User: What is the target, and where does the binder sit?

Reply: It is an AraC family transcriptional regulator from Pseudomonadota, possibly just one domain of the protein. The site is mostly helical, with hydrophobic side chains flanked by charged ones, and the minibinder lays two helices against it.

User: Here are the starting sequences.

Target: QLYGGNAALLEGFFEQQLQRCGRAAMVNRLFEVVMIQVLRQLMEGGEMRGGLFAGLGHPRLRLALVAMHEAPAQSWTLEDLAEVAGMSRSVFAASFREAMGTTPGQYLQGWRVGLAQQALRQGRPLKRIADDVGYGSEAALSRAFKAHTGQSPREWRGQARAGAG

Binder: PTSEEILQEIKQFIPDKANELKRKLRSGEISTLGQFLDFVADMHEEFTALMNQRFDAMEAEAQ

The predicted pose of the binder on its target:
Amino acid sequence: QLYGGNAALLEGFFEQQLQRCGRAAMVNRLFEVVMIQVLRQLMEGGEMRGGLFAGLGHPRLRLALVAMHEAPAQSWTLEDLAEVAGMSRSVFAASFREAMGTTPGQYLQGWRVGLAQQALRQGRPLKRIADDVGYGSEAALSRAFKAHTGQSPREWRGQARAGAG
Amino acid sequence: PTSEEILQEIKQFIPDKANELKRKLRSGEISTLGQFLDFVADMHEEFTALMNQRFDAMEAEAQ
């Protein structure tokens, strides 16, 4: 996504980033390319047909999914997403539920919580995470997080940091 | 390892992880967005460790 490129750019990217950035930053940029290529292989293999990624194979629903993934903090309405998909509000809502098995609002909430989980693993402050993923407060993030995971962010982070012992 | 060998390892990492992801999607081990993002986080950690180890080894071989 960041580089949108094919495999031919990987070698040039490696040399350029090593010269311009520290090792940690270069490794993170390389990982972004790796992720794109893993997803490409998954799409080419057809594993995206059902379940979690079914909507990525739908030409119009994909536009709305990409929009939510790229701007998770935006206050997406059903009307906004339908417009992005080039569909009426009612057709979009029905099509999304049929393809994804959930509503657009629930899907967005899940994506935001998933991003929050990654930020918690990186040790980022809960207040910053809430702002970054589109919640107006730690409390709002905590409610959504608990609804999707069964645990508050603090409980989830505490178990991860403390380990099993 | 040389730079070319490290790039080859990156190229091999991709299908290895893609195949692992396919298996987990087929088995249902990954069926939610949160589970997918957990896989991504684990993959990132694994890739980072691999790259750091290989760069450390390359520096050691260069003496």

How are the mutants judged?

Reply: Each is made from the running best and compared with it. All structures and binding changes come from a prediction model's view of the interface, not from lab measurement.

User: What does Leu7Phe do, in the binder's first helix?

Reply: Predicted affinity is essentially unchanged. Leucine rests against the target's Leu10 and Phe14, while phenylalanine reaches Tyr3 and Leu10. One hydrophobic contact seems to replace another, and the starting design remains the running best.

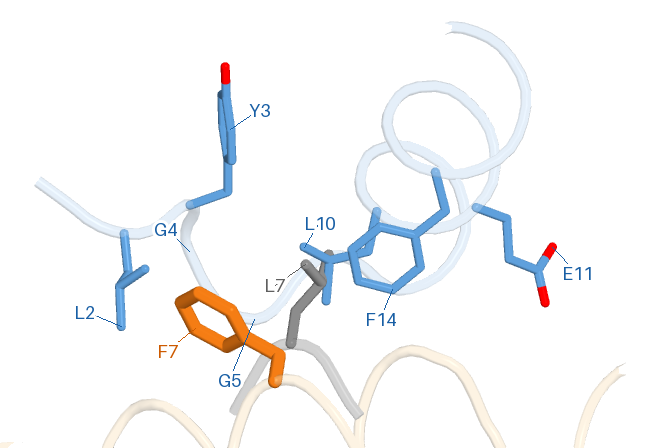
Leu7Phe near target Tyr3, Leu10 and Phe14, with the old side chain gray, the new one orange and target residues blue. In every panel, a dashed line is a polar contact in that particular model; some don't hold up in repeat predictions, and the text doesn't count them.

User: And Gly34Tyr/His44Lys, in the second helix?

Reply: Computed binding goes up, making this the running best. Glycine only grazes the target's Gln117, whereas tyrosine hydrogen-bonds to it and also lies against Gly110, Val113, Gly114 and His148. Lys44 keeps histidine's contact with target Phe31 but loses its hydrogen bond to Asn28. A ring filling empty space is the likelier source of the gain, though neither substitution is tested alone.

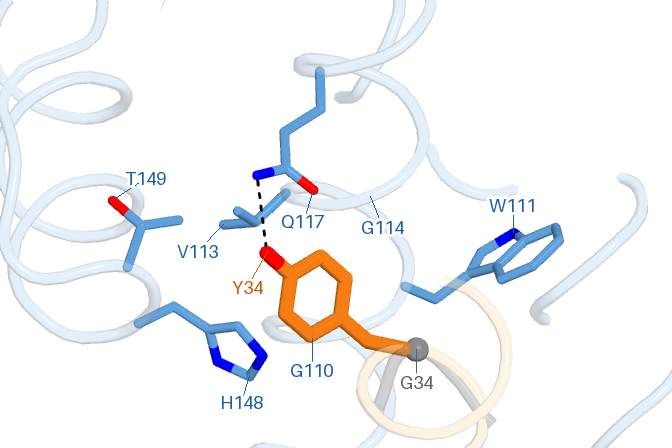
Gly34Tyr near target Gly110, Gly114 and Gln117, with the old binder laid onto the new pose.

User: What about Leu7Phe on this background?

Reply: The score is about level, so Leu7 stays. Here leucine touches the target's Glu11 and Phe14, and phenylalanine only Leu10. The shifting partners suggest a loosely held part of the interface.

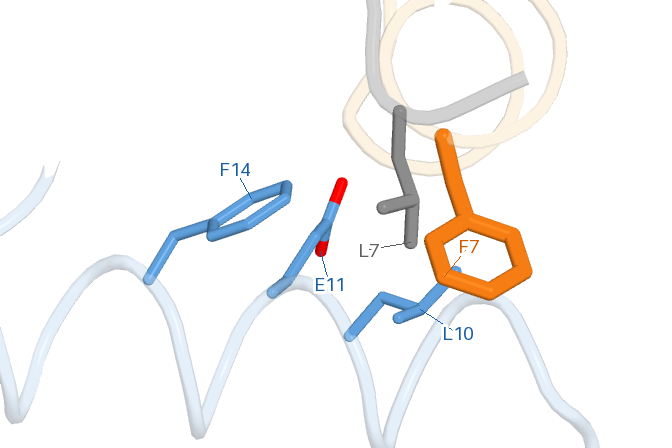
Leu7Phe with target Leu10, Glu11 and Phe14.

User: How does Ala41Val/Phe47Ile fare?

Reply: Predicted affinity falls, and both are dropped. Phe47 spans the target's Val27, Leu30, Phe31 and Val34, but isoleucine reaches only the middle two. Ala41 brushes target Arg121, and valine finds no lasting partner. Thinner coverage of the hydrophobic patch is a plausible cause, but the two effects cannot be separated.

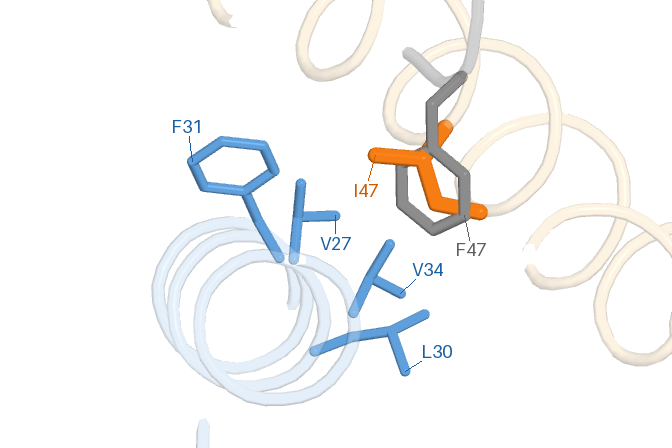
Phe47Ile against target Val27, Leu30, Phe31 and Val34.

User: What happens with Met43Phe?

Reply: Computed binding holds steady, and Met43 stays. Both side chains touch the target's Phe31 and Met35. The ring adds Val34, but the binder's Phe13 and Ile14 lose that same residue, so it appears to take over a contact the binder already has.

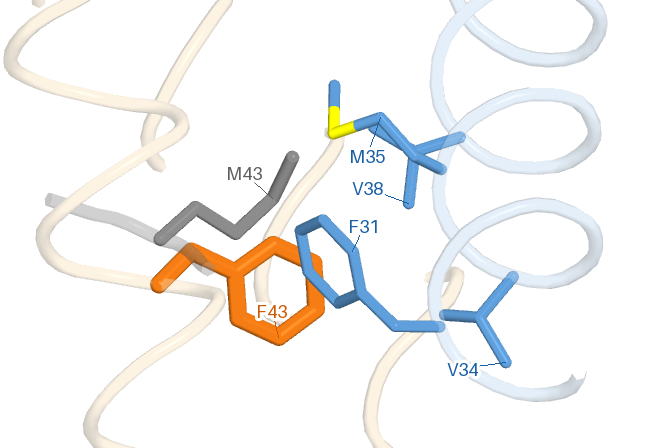
Met43Phe among target Phe31, Val34 and Met35.

User: And Lys11Tyr?

Reply: It makes little difference to the score and is not kept. Lysine's salt bridge to the target's Glu11 gives way to a tyrosine that skims Leu2. Meanwhile, binder Asp38 gains a salt bridge to target Arg121. Either that compensates or the original bridge matters little.

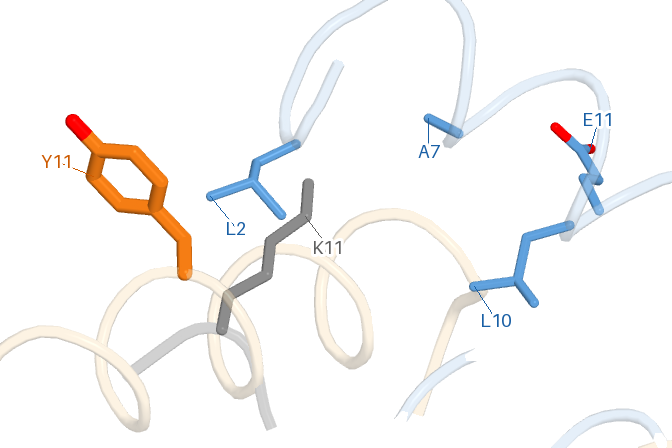
Lys11Tyr near target Leu2 and Glu11.

User: Does Leu33Ile change anything?

Reply: Predicted affinity hardly moves, so Leu33 remains. Isoleucine keeps leucine's contacts with the target's Leu52, His69 and Trp111 but misses Tyr107. This spot seems to tolerate either branched hydrophobic shape.

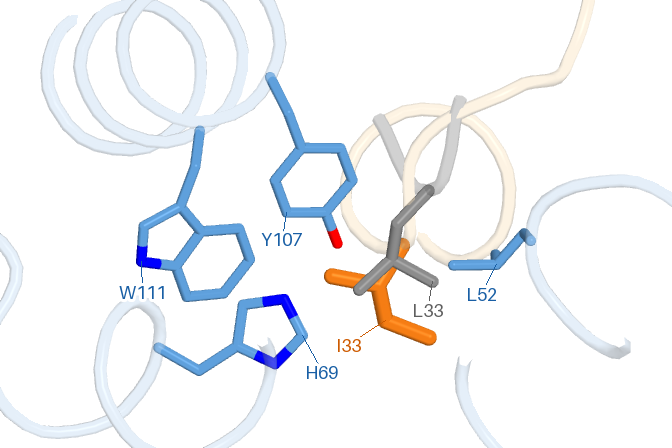
Leu33Ile beside target Leu52, His69, Tyr107 and Trp111.

User: What about Leu25Tyr, late in the first helix?

Reply: Computed binding goes up sharply, and this becomes the running best. Leucine sits against the target's Leu42, Glu47 and Phe53. Tyrosine leaves Leu42, keeps the other two and extends over the loop at Gly50 and Gly51, hydrogen-bonding to the backbone of Gly50, Leu52 and Phe53. Glycines leave the backbone accessible, which probably suits a ring with a polar tip. The binder's Lys22 also gains a hydrogen bond to the backbone of target Gln41.

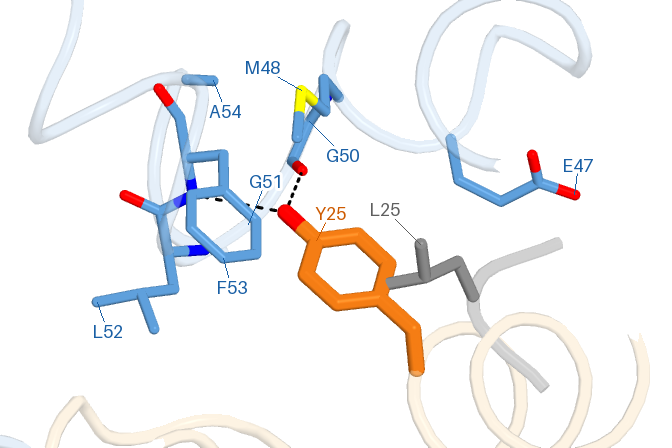
Leu25Tyr at target Glu47, Gly50, Gly51, Leu52 and Phe53.

User: How does Met43Phe do now?

Reply: It is inferior by the score and is set aside. The ring again adds target Val34 to Phe31 and Met35, while binder Phe13 and Ile14 lose Val34 and binder Ala18 loses target Val38. It may nudge the first helix away, at a cost that depends on the surrounding sequence.

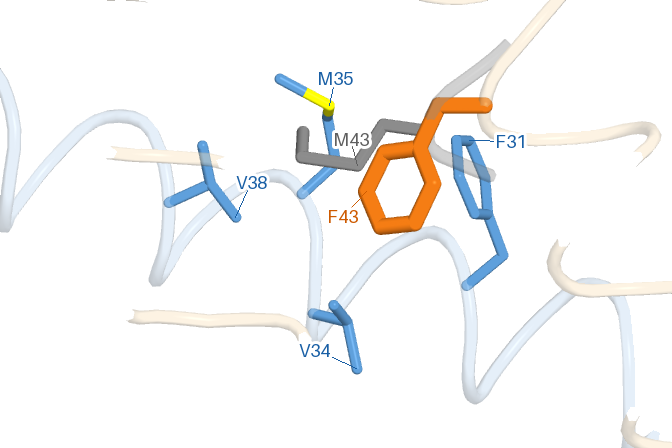
Met43Phe with target Phe31, Val34, Met35 and Val38.

User: And Phe13Leu?

Reply: Predicted affinity falls, so Phe13 stays. Phenylalanine reaches the target's Val34, whereas leucine makes no consistent contact. The smaller side chain is probably too short to bridge the gap.

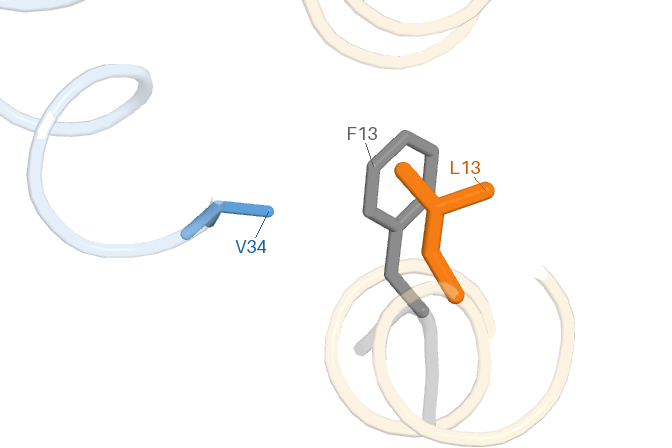
Phe13Leu beside target Val34.

User: What does Tyr25Phe do?

Reply: Computed binding drops steeply, and Tyr25 is retained. Phenylalanine touches only the target's Leu42 and Phe53, giving up Glu47, the loop glycines and all of tyrosine's backbone hydrogen bonds. Since the two residues differ only by a hydroxyl, this strongly suggests that the polar tip anchors the ring to the loop.

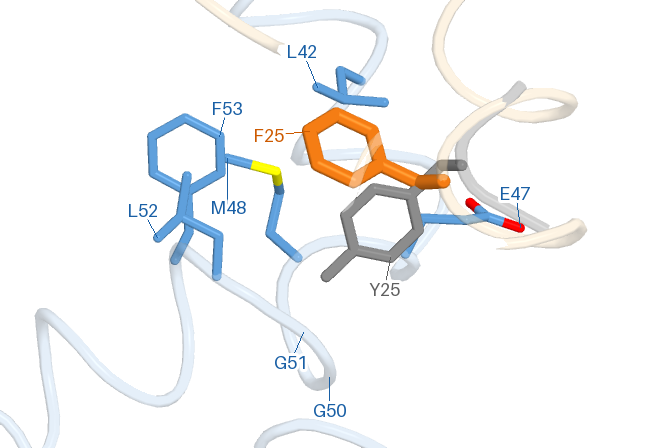
Tyr25Phe near target Leu42, Gly50, Leu52 and Phe53.

User: What about Met43Phe/Thr48Ser?

Reply: The mutant is inferior by the score, and neither substitution is kept. Phe43 again takes target Val34 from the first helix. Serine, lacking threonine's methyl group, nearly loses touch with target Val27. Met43Phe alone already lowers predicted affinity here, so the serine's share is unclear.

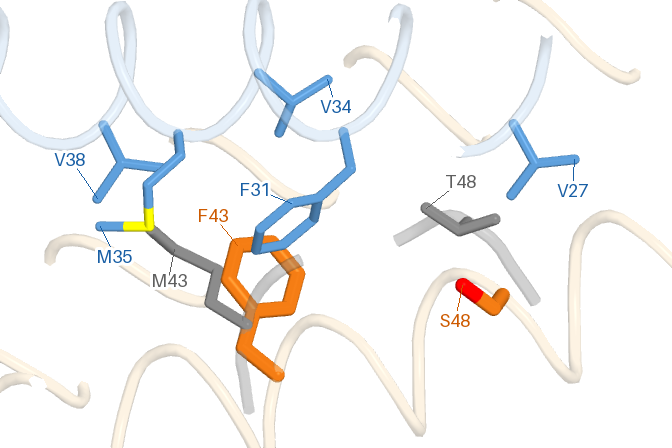
Met43Phe/Thr48Ser with target Val27, Phe31, Val34 and Met35.

User: And Met43Phe/Asn52Phe?

Reply: Computed binding goes down, leaving the running best unchanged. Phe52 trades asparagine's backbone hydrogen bond with the target's Arg23 for packing against Arg23, Ala24 and Val27. Phe43 brings the same first-helix losses at target Val34 and Val38, and the added surface apparently does not make up for them.

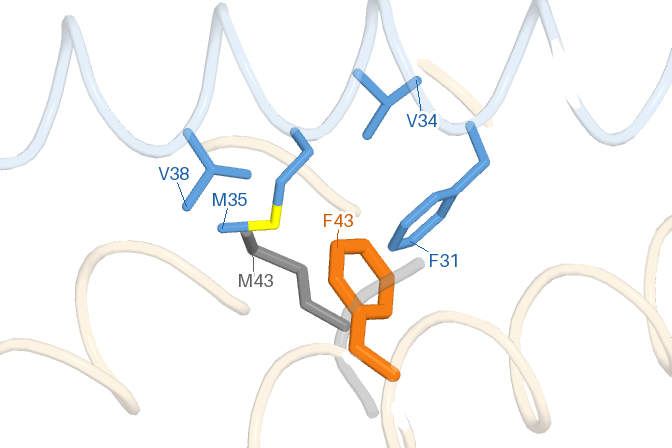
Met43Phe near target Phe31, Val34, Met35 and Val38.

User: How about Met43Phe/Glu46Gln?

Reply: Predicted affinity stays about the same, and the pair is not adopted. Phe43 still replaces binder Phe13 and Ile14 at target Val34, though binder Ala18 keeps target Val38 this time. Neither glutamate nor glutamine at 46 has a steady target partner, so the contacts do not clearly explain why this fares better than Met43Phe alone.

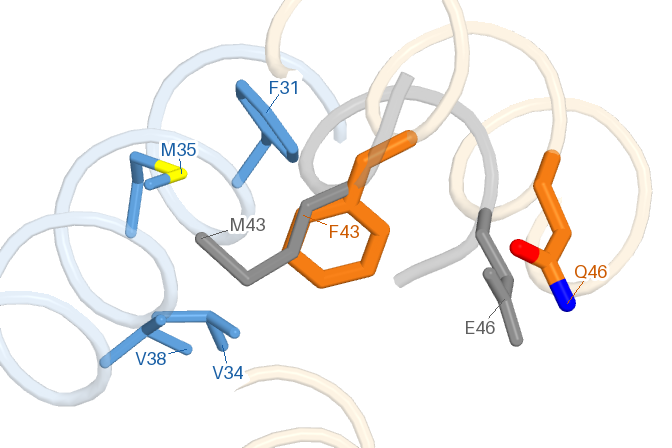
Met43Phe/Glu46Gln with target Phe31, Val34 and Met35.

User: What happens with Val40Lys?

Reply: It is far inferior by the score, and Val40 stays. Lysine touches the same target residues as valine, Phe31 and Met35, while binder Lys22 loses its hydrogen bond to target Gln41. The likely problem is a charge placed in a hydrophobic patch, where it sheds water without gaining an acidic partner.

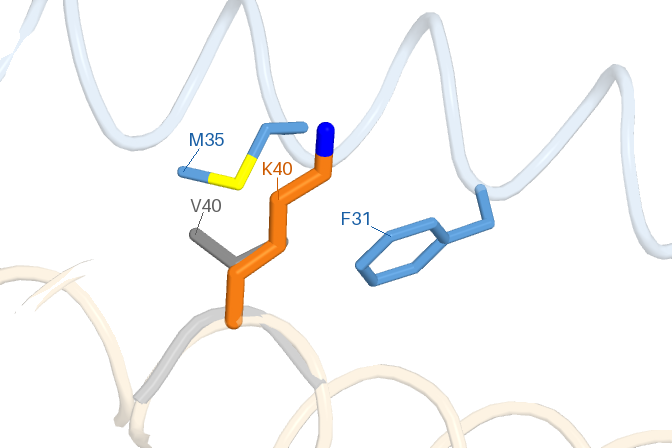
Val40Lys against target Phe31 and Met35.

User: And Tyr25Leu/Tyr34Pro?

Reply: Predicted affinity falls a long way, so both tyrosines remain. Leu25 touches only the target's Leu42 and loses the hydrogen bonds at the loop. In the running best, Tyr34 lies against target Trp111, Gly114 and Gln118 and hydrogen-bonds to Arg121. Proline holds none of these and may also strain the helix. The earlier results at 25 implicate the leucine, while proline's own cost is unknown.

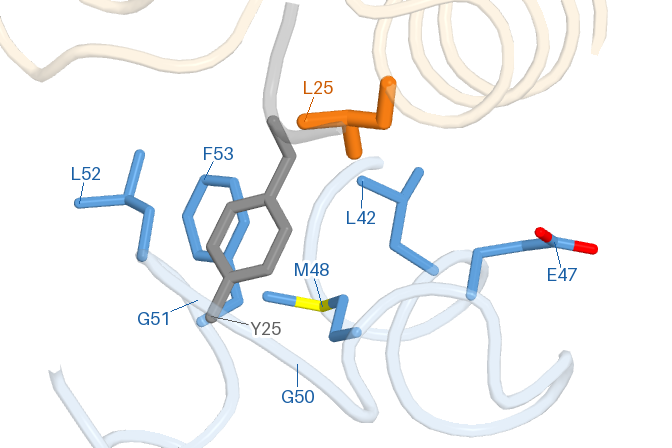
Tyr25Leu near target Leu42, Gly50, Leu52 and Phe53.

User: What does Gln35Arg/Lys44Tyr do?

Reply: Computed binding goes down, and neither is carried forward. Gln35 grazes the target's His148, while arginine has no stable contact. Tyr44 keeps lysine's contact with target Phe31 and adds packing and a hydrogen bond at Asn28, but binder Lys22 loses its bond to target Gln41. These mixed changes do not clearly account for the decline.

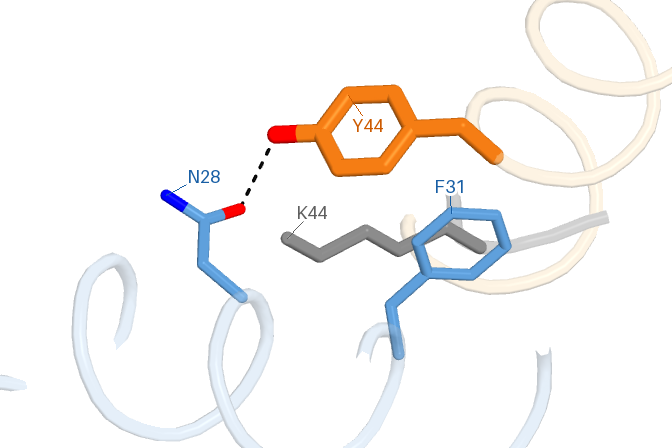
Lys44Tyr beside target Asn28 and Phe31.

User: Which design is best overall?

Reply: The one carrying Leu25Tyr/Gly34Tyr/His44Lys. It is far superior to the start by the score, and its interface is predicted with confidence.

Final binder: PTSEEILQEIKQFIPDKANELKRKYRSGEISTLYQFLDFVADMKEEFTALMNQRFDAMEAEAQ

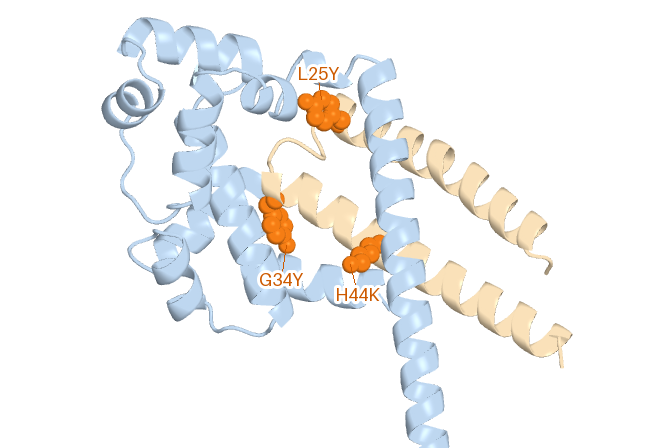
The final complex, with the target pale blue, the binder pale orange and side chains that differ from the start as orange spheres.

User: So what does this target want from a binder?

Reply: Most clearly, the predictions favor tyrosine at binder position 25, where its hydroxyl can reach the backbone around target Gly50 to Phe53. Leucine and phenylalanine both fall far short. Tyrosine also appears to suit position 34, over target Gly114, though that evidence comes only from paired substitutions.

The target's hydrophobic patch from Val27 to Met35 is best met, in these models, by a small nonpolar valine at binder position 40, a flexible methionine at 43, and phenylalanine at 13 and probably 47. Salt bridges border this core, joining binder Arg26 to target Glu47, Asp38 to Arg121, and Asp56 and Glu59 to Arg23, although none of these is tested directly. Binder positions 7, 11 and 33 tolerate the substitutions tried.

The predictions argue against lysine at 40, leucine at 13 and losing the hydroxyl at 25. They also give no reason to put phenylalanine at 43, which draws target Val34 away from the first helix and at best breaks even.